The target is a replication-relaxation family protein from Micromonospora, possibly just one domain of it. Its binding site is a largely helical, hydrophobic surface with acidic residues alongside.

Target sequence: MPDPLLRVQAQLTDRDLVLLGWLADHGVLTSFQIAEALYPSVDYAQERLRALTHKLGVVDRFRPQRPDGGSYPYHYVLAQLGVE

Starting 73-residue minibinder: MKIKEIPKFVKKIAKEEGLSPLVRGFLLLIYIIMKRYDIEDDPETEKEFIEIMEEFAKEDPEFAKLLKKYFLQ

Predicted structure:
Amino acid sequence: MPDPLLRVQAQLTDRDLVLLGWLADHGVLTSFQIAEALYPSVDYAQERLRALTHKLGVVDRFRPQRPDGGSYPYHYVLAQLGVE
Amino acid sequence: MKIKEIPKFVKKIAKEEGLSPLVRGFLLLIYIIMKRYDIEDDPETEKEFIEIMEEFAKEDPEFAKLLKKYFLQ
Repeated sequence: MPDPLLRVQAQLTDRDLVLLGWLADHGVLTSFQIAEALYPSVDYAQERLRALTHKLGVVDRFRPQRPDGGSYPYHYVLAQLGVE
Repeated sequence: MKIKEIPKFVKKIAKEEGLSPLVRGFLLLIYIIMKRYDIEDDPETEKEFIEIMEEFAKEDPEFAKLLKKYFLQ
């Protein structure tokens, strides 16, 4: 019964797997840091990270609130499992 | 050994130096999936996860060494 494992693994690229290790090491990375290090462009990285968050559930994200009402970039962590 | 011990074991191994980035990422994926889906202890599921780890050990000598160190000793 590792069906969820095989299903998710089949949808991950090598870059996605490397990302998981980086998040384990750093705790949190922004979308821009991830794009610069592991992906071909910021646009590609942001689209991929959205999928990794919502479709695959292997990472979580948050966006800190700016005092001026704007937004910071998304910050990504490994999926936050025991508290959800 | 026991399915409930696999996530902690896998997460611990994923921090070891010398592990390839892909092996490390896959180990973290196992951890995430087992925790997210609350996979239960049953002999068939335990066997399948052990088989997956053994298959991966065939492709990565450093993971095979760690598996021996923590699993077979």

Nothing here is measured: all structures and effects on binding come from a prediction model. Each round makes substitutions in the binder and compares the result with the baseline, the best design so far.

Is G25L with K35L a neutral change for predicted binding? In binder helix 2, Gly25 grazes target Leu17 and Leu20, while Lys35 rests on target Leu81. No, the pair is severely detrimental and leaves no reliable pose. Leucine may not fit where glycine sits so near the target, but the two effects cannot be separated.

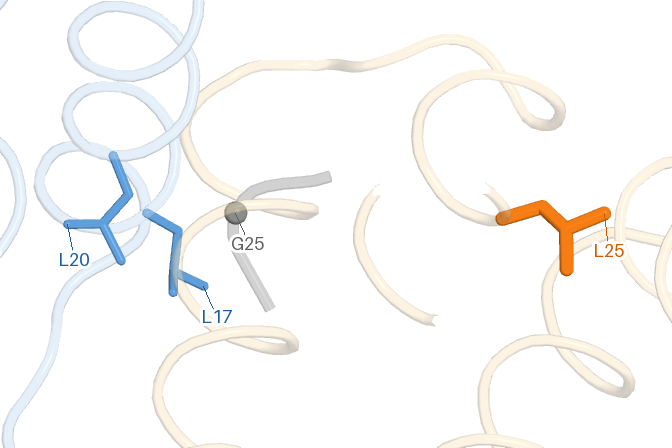
G25L overlaid on the baseline pose near target Leu17 and Leu20, with the old side chain gray, the new one orange and target residues blue. Only one of the repeated predictions is pictured each time, with dashes for its possible hydrogen bonds; only those that persist from model to model count as bonds in the text.

What happens to predicted binding with L22R and I32K? In helix 2, Leu22 touches target Asp14 and Leu17, and Ile32 touches target Val58 and Leu81. Binding is predicted to fall sharply, with no dependable complex. Burying lysine's charge among hydrophobic residues is a plausible cause, though neither substitution is isolated.

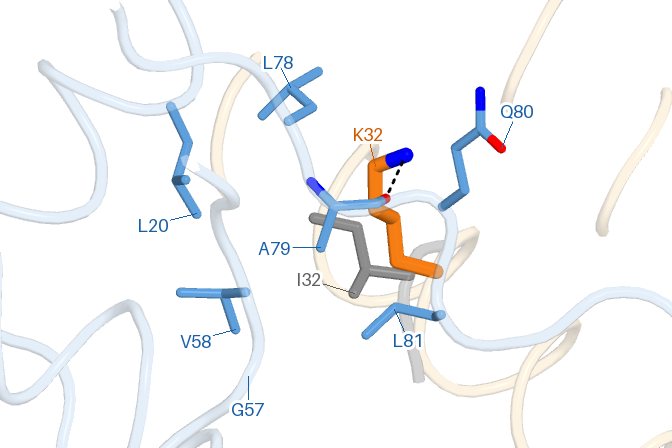
I32K among target Val58, Leu78, Ala79 and Leu81.

Would I regret ordering I33L with R36Y, going by the prediction? In helix 2, Ile33 sits against target Pro4, Leu5 and Val8, while Arg36 contacts target Gly57 and Leu81 and hydrogen-bonds to the Gly57 backbone. Probably; the design fares far worse and has no trustworthy pose. Altered packing, loss of arginine's hydrogen bond, or both could be responsible.

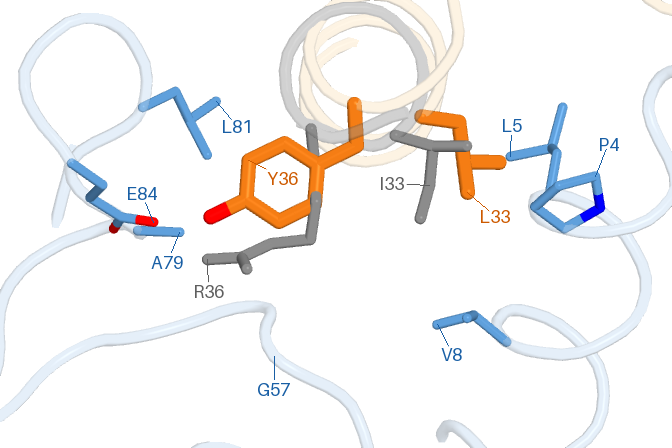
I33L and R36Y overlaid on the baseline pose near target Pro4, Leu5, Val8, Gly57 and Leu81.

Is I39M neutral for modelled binding? Ile39, in the loop after helix 2, touches target Met1. No, it is beneficial, and this variant becomes the baseline. Met39 contacts target Pro2 and Pro4 instead, suggesting that a flexible, unbranched chain settles more easily against these rings.

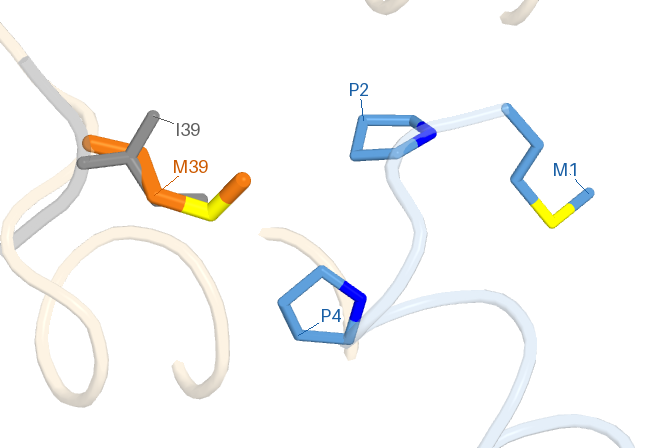
I39M beside target Met1, Pro2 and Pro4.

Suppose I introduce L28F and E51L: what is binding predicted to do? Leu28 in helix 2 lies against target Leu20 and Ala24, whereas Glu51 in helix 3 has no lasting target contact. Predicted binding decreases. Phe28 trades Leu20 for target Leu78, Leu51 makes no steady contact, and binder Phe26 and Leu29 lose target Leu5. The ring may disturb neighboring packing, although the pairing leaves this uncertain.

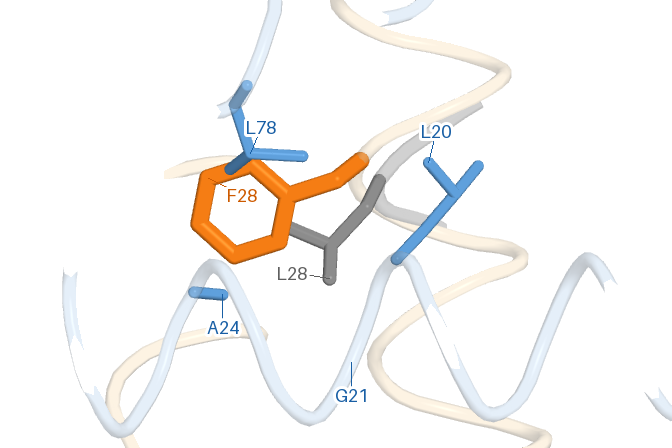
L28F near target Leu20, Ala24 and Leu78.

Would the prediction make me regret R24K? Arg24 in helix 2 touches target Gly21, hydrogen-bonds to its backbone and forms a salt bridge with target Asp25. Probably; modelled binding gets worse. Lys24 keeps only the salt bridge, so charge alone seems unable to replace arginine's broad, hydrogen-bonding tip.

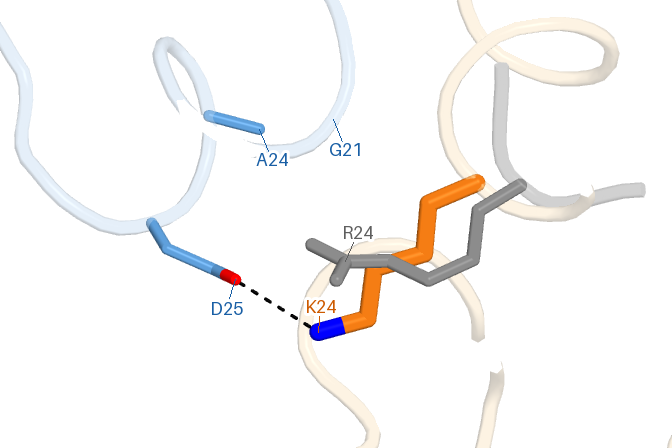
R24K near target Gly21, Ala24 and Asp25.

Are L28V and R36L together neutral for predicted binding? Leu28 covers target Leu20 and Ala24, and Arg36 reaches target Leu81 and the Gly57 backbone. No, they are detrimental. The pose shifts, Val28 swaps Ala24 for target Leu78, and Leu36 retains only Leu81. Leucine's side chain cannot supply the hydrogen bond, but valine's shorter reach could matter too.

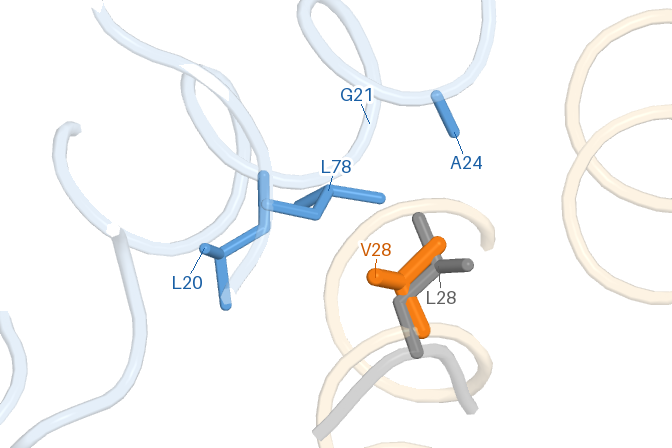
L28V near target Leu20, Ala24 and Leu78.

What happens to computed binding if I introduce L28F alone? Leu28 again starts against target Leu20 and Ala24. Computed binding decreases, so this substitution hurts even without E51L. Phe28 once more exchanges Leu20 for target Leu78, while binder Phe26 and Leu29 lose target Leu5. Leucine's size probably suits this spot better.

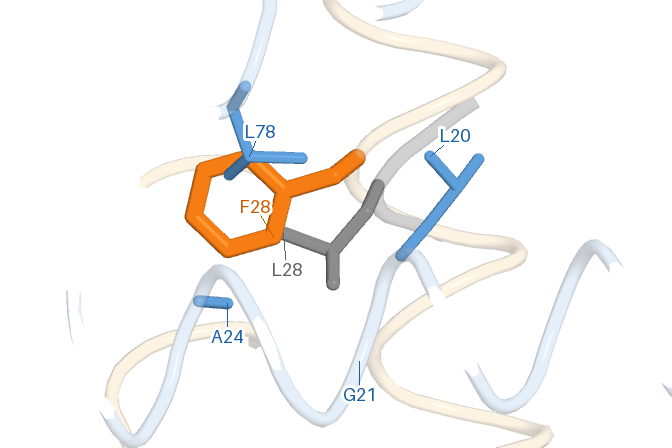
L28F alone beside target Leu20, Ala24 and Leu78.

Is L29I an order I'd regret, judging by modelled binding? Leu29 in helix 2 meets target Leu5, Gln9 and Leu12. Probably; the prediction is far worse, with no credible pose. Isoleucine branches right beside the backbone, which may crowd a closely fitting interface.

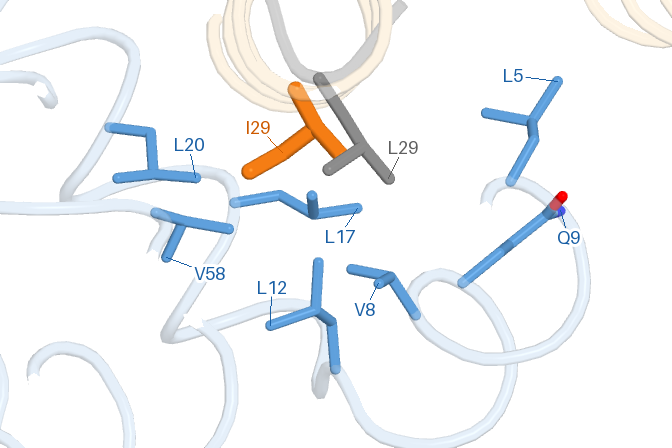
L29I among target Leu5, Val8, Gln9 and Leu12.

Is F26L neutral as far as predicted binding goes? Phe26 in helix 2 leans on target Leu5 and Gln9. Yes, roughly neutral, and the baseline stays. Leu26 keeps Gln9, and binder Ile32 picks up target Ala79 while other contacts lapse. The aromatic ring appears dispensable.

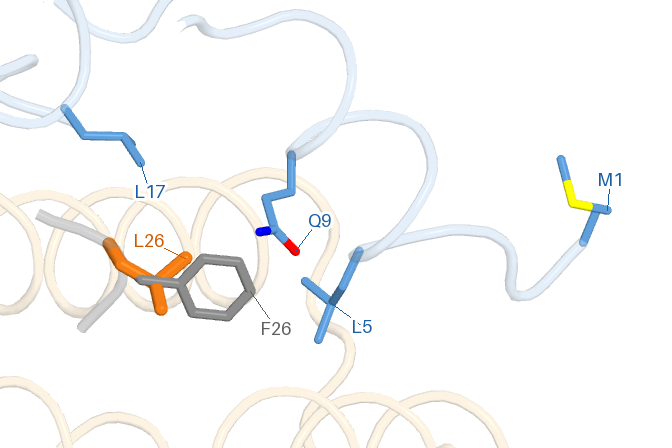
F26L near target Leu5, Gln9 and Leu17.

If I make P21G, where does predicted binding go? Pro21, early in helix 2, only brushes target Leu17 and Val18. Predicted binding drops steeply, and no reliable pose emerges. Such light contacts do not explain this; proline's rigidity may shape the start of the helix in a way flexible glycine cannot.

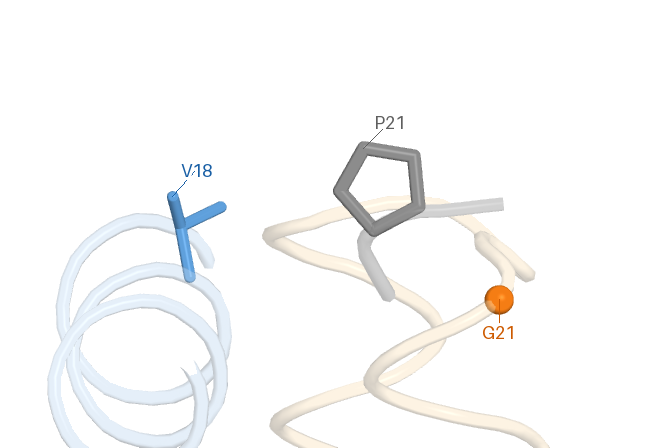
P21G overlaid on the baseline pose beside target Val18.

Would I regret L22V, if the model is my guide? Leu22 spans target Asp14 and Leu17. Probably; modelled binding weakens. Val22 keeps Asp14 but loses Leu17, presumably because it is too short to reach both.

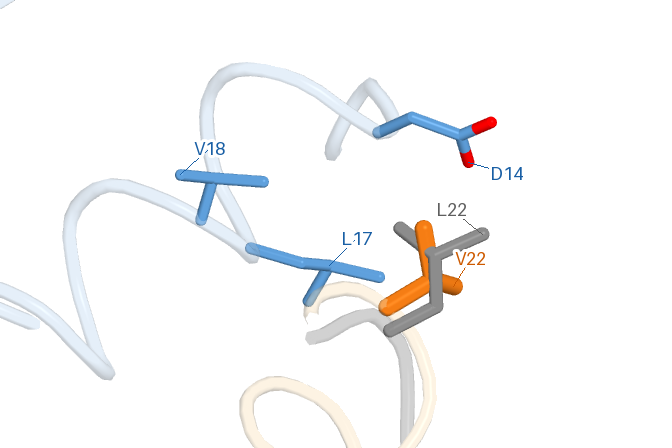
L22V near target Asp14, Leu17 and Val18.

Does I32L count as neutral for computed binding? Ile32 nestles against target Val58 and Leu81. No, it is highly detrimental, leaving no dependable pose. Since the two residues share size and hydrophobicity, this patch seems to need isoleucine's particular shape.

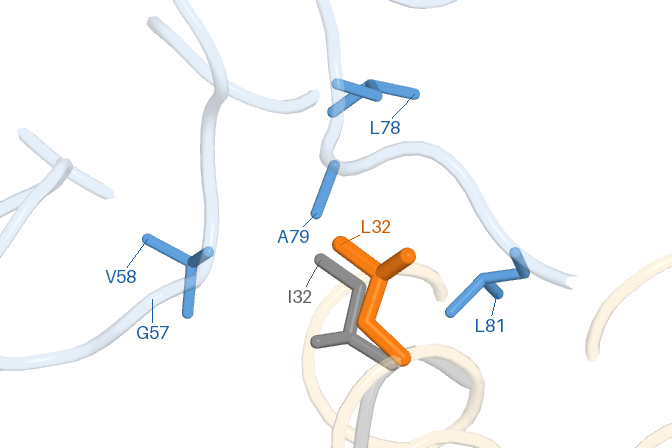
I32L among target Val58, Leu78, Ala79 and Leu81.

I'm planning L22R with L29A; what happens to predicted binding? Leu22 contacts target Asp14 and Leu17, and Leu29 contacts target Leu5, Gln9 and Leu12. Predicted binding increases, and the pair enters the baseline. Arg22 keeps both contacts and adds a salt bridge to Asp14, while Ala29 touches target Val8. Charge pairing, relief of crowding, or both may help, but neither substitution earns the credit alone. Arg22's tolerance here also casts suspicion on I32K in the earlier pairing.

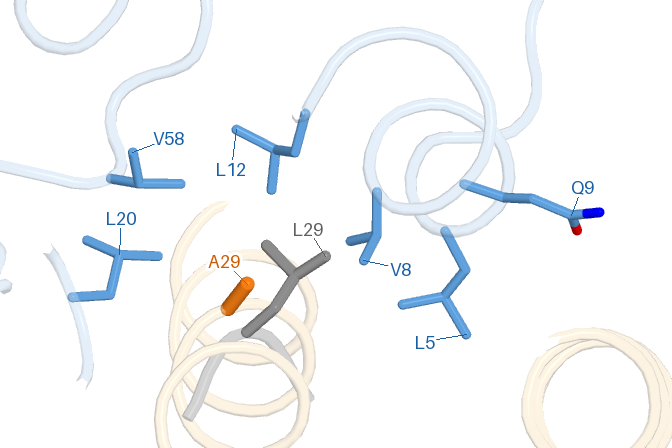
L29A among target Leu5, Val8, Gln9 and Leu12.

Is M39W something I'd regret, based on predicted binding? Met39 in the loop now lies on target Pro4 and Leu5. Probably; predicted binding gets worse. Trp39 keeps both partners, but binder Ile33 and Glu48 lose Leu5, so the rigid, bulky ring may push its neighbors away.

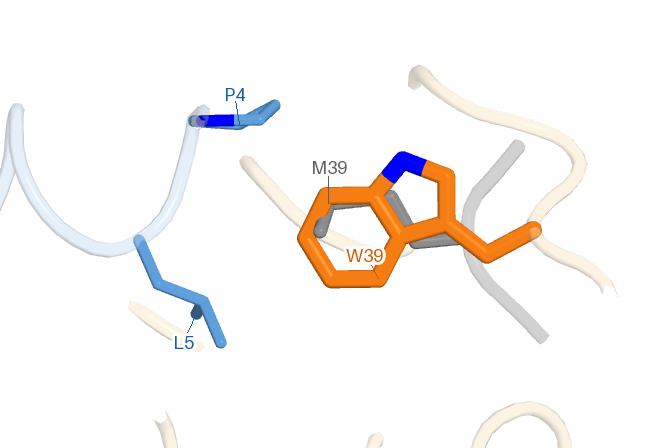
M39W beside target Pro4 and Leu5.

Is R24I with E55R neutral for modelled binding? Arg24 forms a salt bridge with target Asp25, and Glu55 in helix 3 touches target Gln9. No, the combination is detrimental. Ile24 contacts target Gly21 but loses the salt bridge, and Arg55 merely skims target Leu6 and Gln9. Either loss could account for the decline.

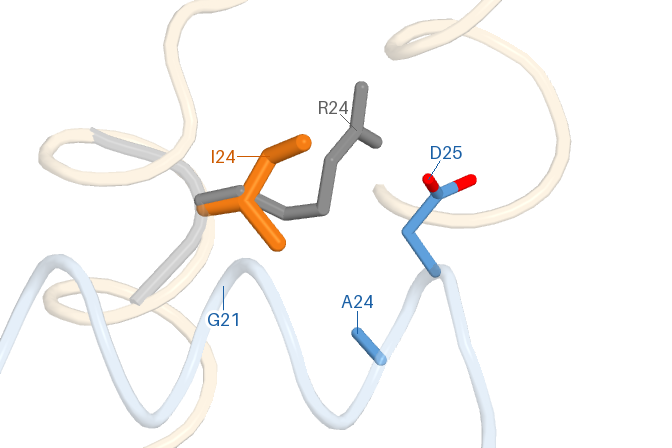
R24I near target Gly21, Ala24 and Asp25.

What does predicted binding do when I introduce I52A? Ile52 in helix 3 presses on target Leu5 and Leu6. Predicted binding increases, making this variant the baseline. Ala52 touches target Leu5 and Gln9, while binder Phe26 regains Gln9 and Ile30 regains Leu5. A smaller side chain may let both binder helices settle around the target's first helix.

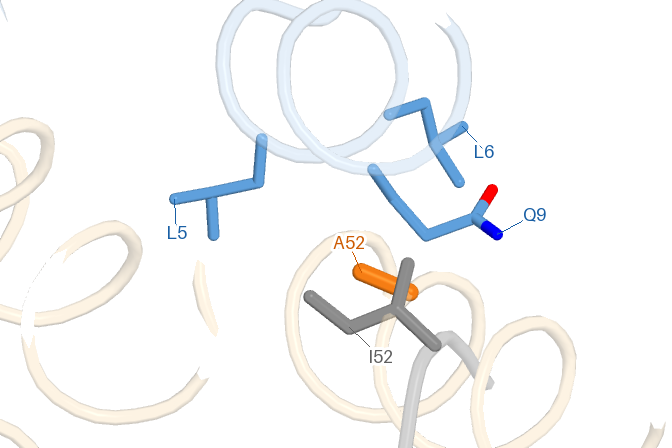
I52A near target Leu5, Leu6 and Gln9.

The best design overall carries L22R, L29A, I39M and I52A. It is predicted to bind far better than the starting design, and its interface is modelled with confidence.

Final sequence: MKIKEIPKFVKKIAKEEGLSPRVRGFLLAIYIIMKRYDMEDDPETEKEFIEAMEEFAKEDPEFAKLLKKYFLQ

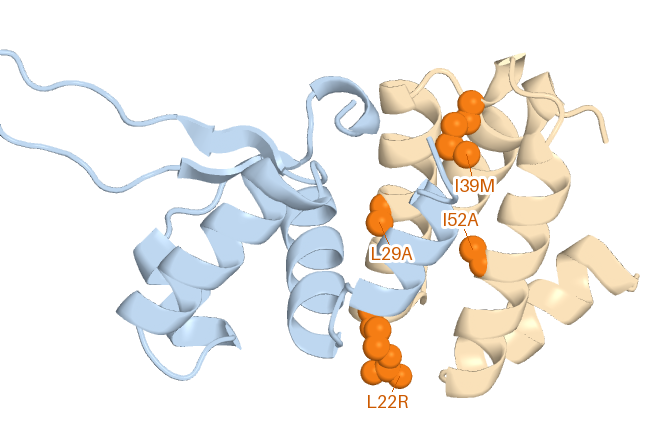
The final complex, with the target pale blue, the binder pale orange and side chains that differ from the start shown as orange spheres.

The predictions favor a binder whose hydrophobic side chains fit this target closely without crowding it. Binder Ile30, Ile33, Met34, Met39 and Ala52 surround target Leu5, and binder Glu48 hydrogen-bonds to the backbone of target Leu5 and Leu6. Position 39 does best with flexible methionine, and position 52 prefers alanine to isoleucine. Binder Ile32 covers target Val58, Leu78 and Ala79, and even leucine is a poor replacement. Nearby, binder Arg36 hydrogen-bonds to the target Gly57 backbone, although its substitutions were tested only in pairs.

At the start of helix 2, the predictions favor rigid Pro21 and a side chain at 22 long enough to span target Asp14 and Leu17. Arginine serves there when paired with a small Ala29, though its salt bridge does not persist in the final model. Arg24 and Leu28 outperform the alternatives tried, despite lacking steady contacts in that model, while position 26 accepts phenylalanine or leucine.

The predictions argue against large rings at 28 or 39, isoleucine at 29, valine at 22 and glycine at 21. On the weaker evidence of paired substitutions, they also discourage bulk at 25 and a charge at 32.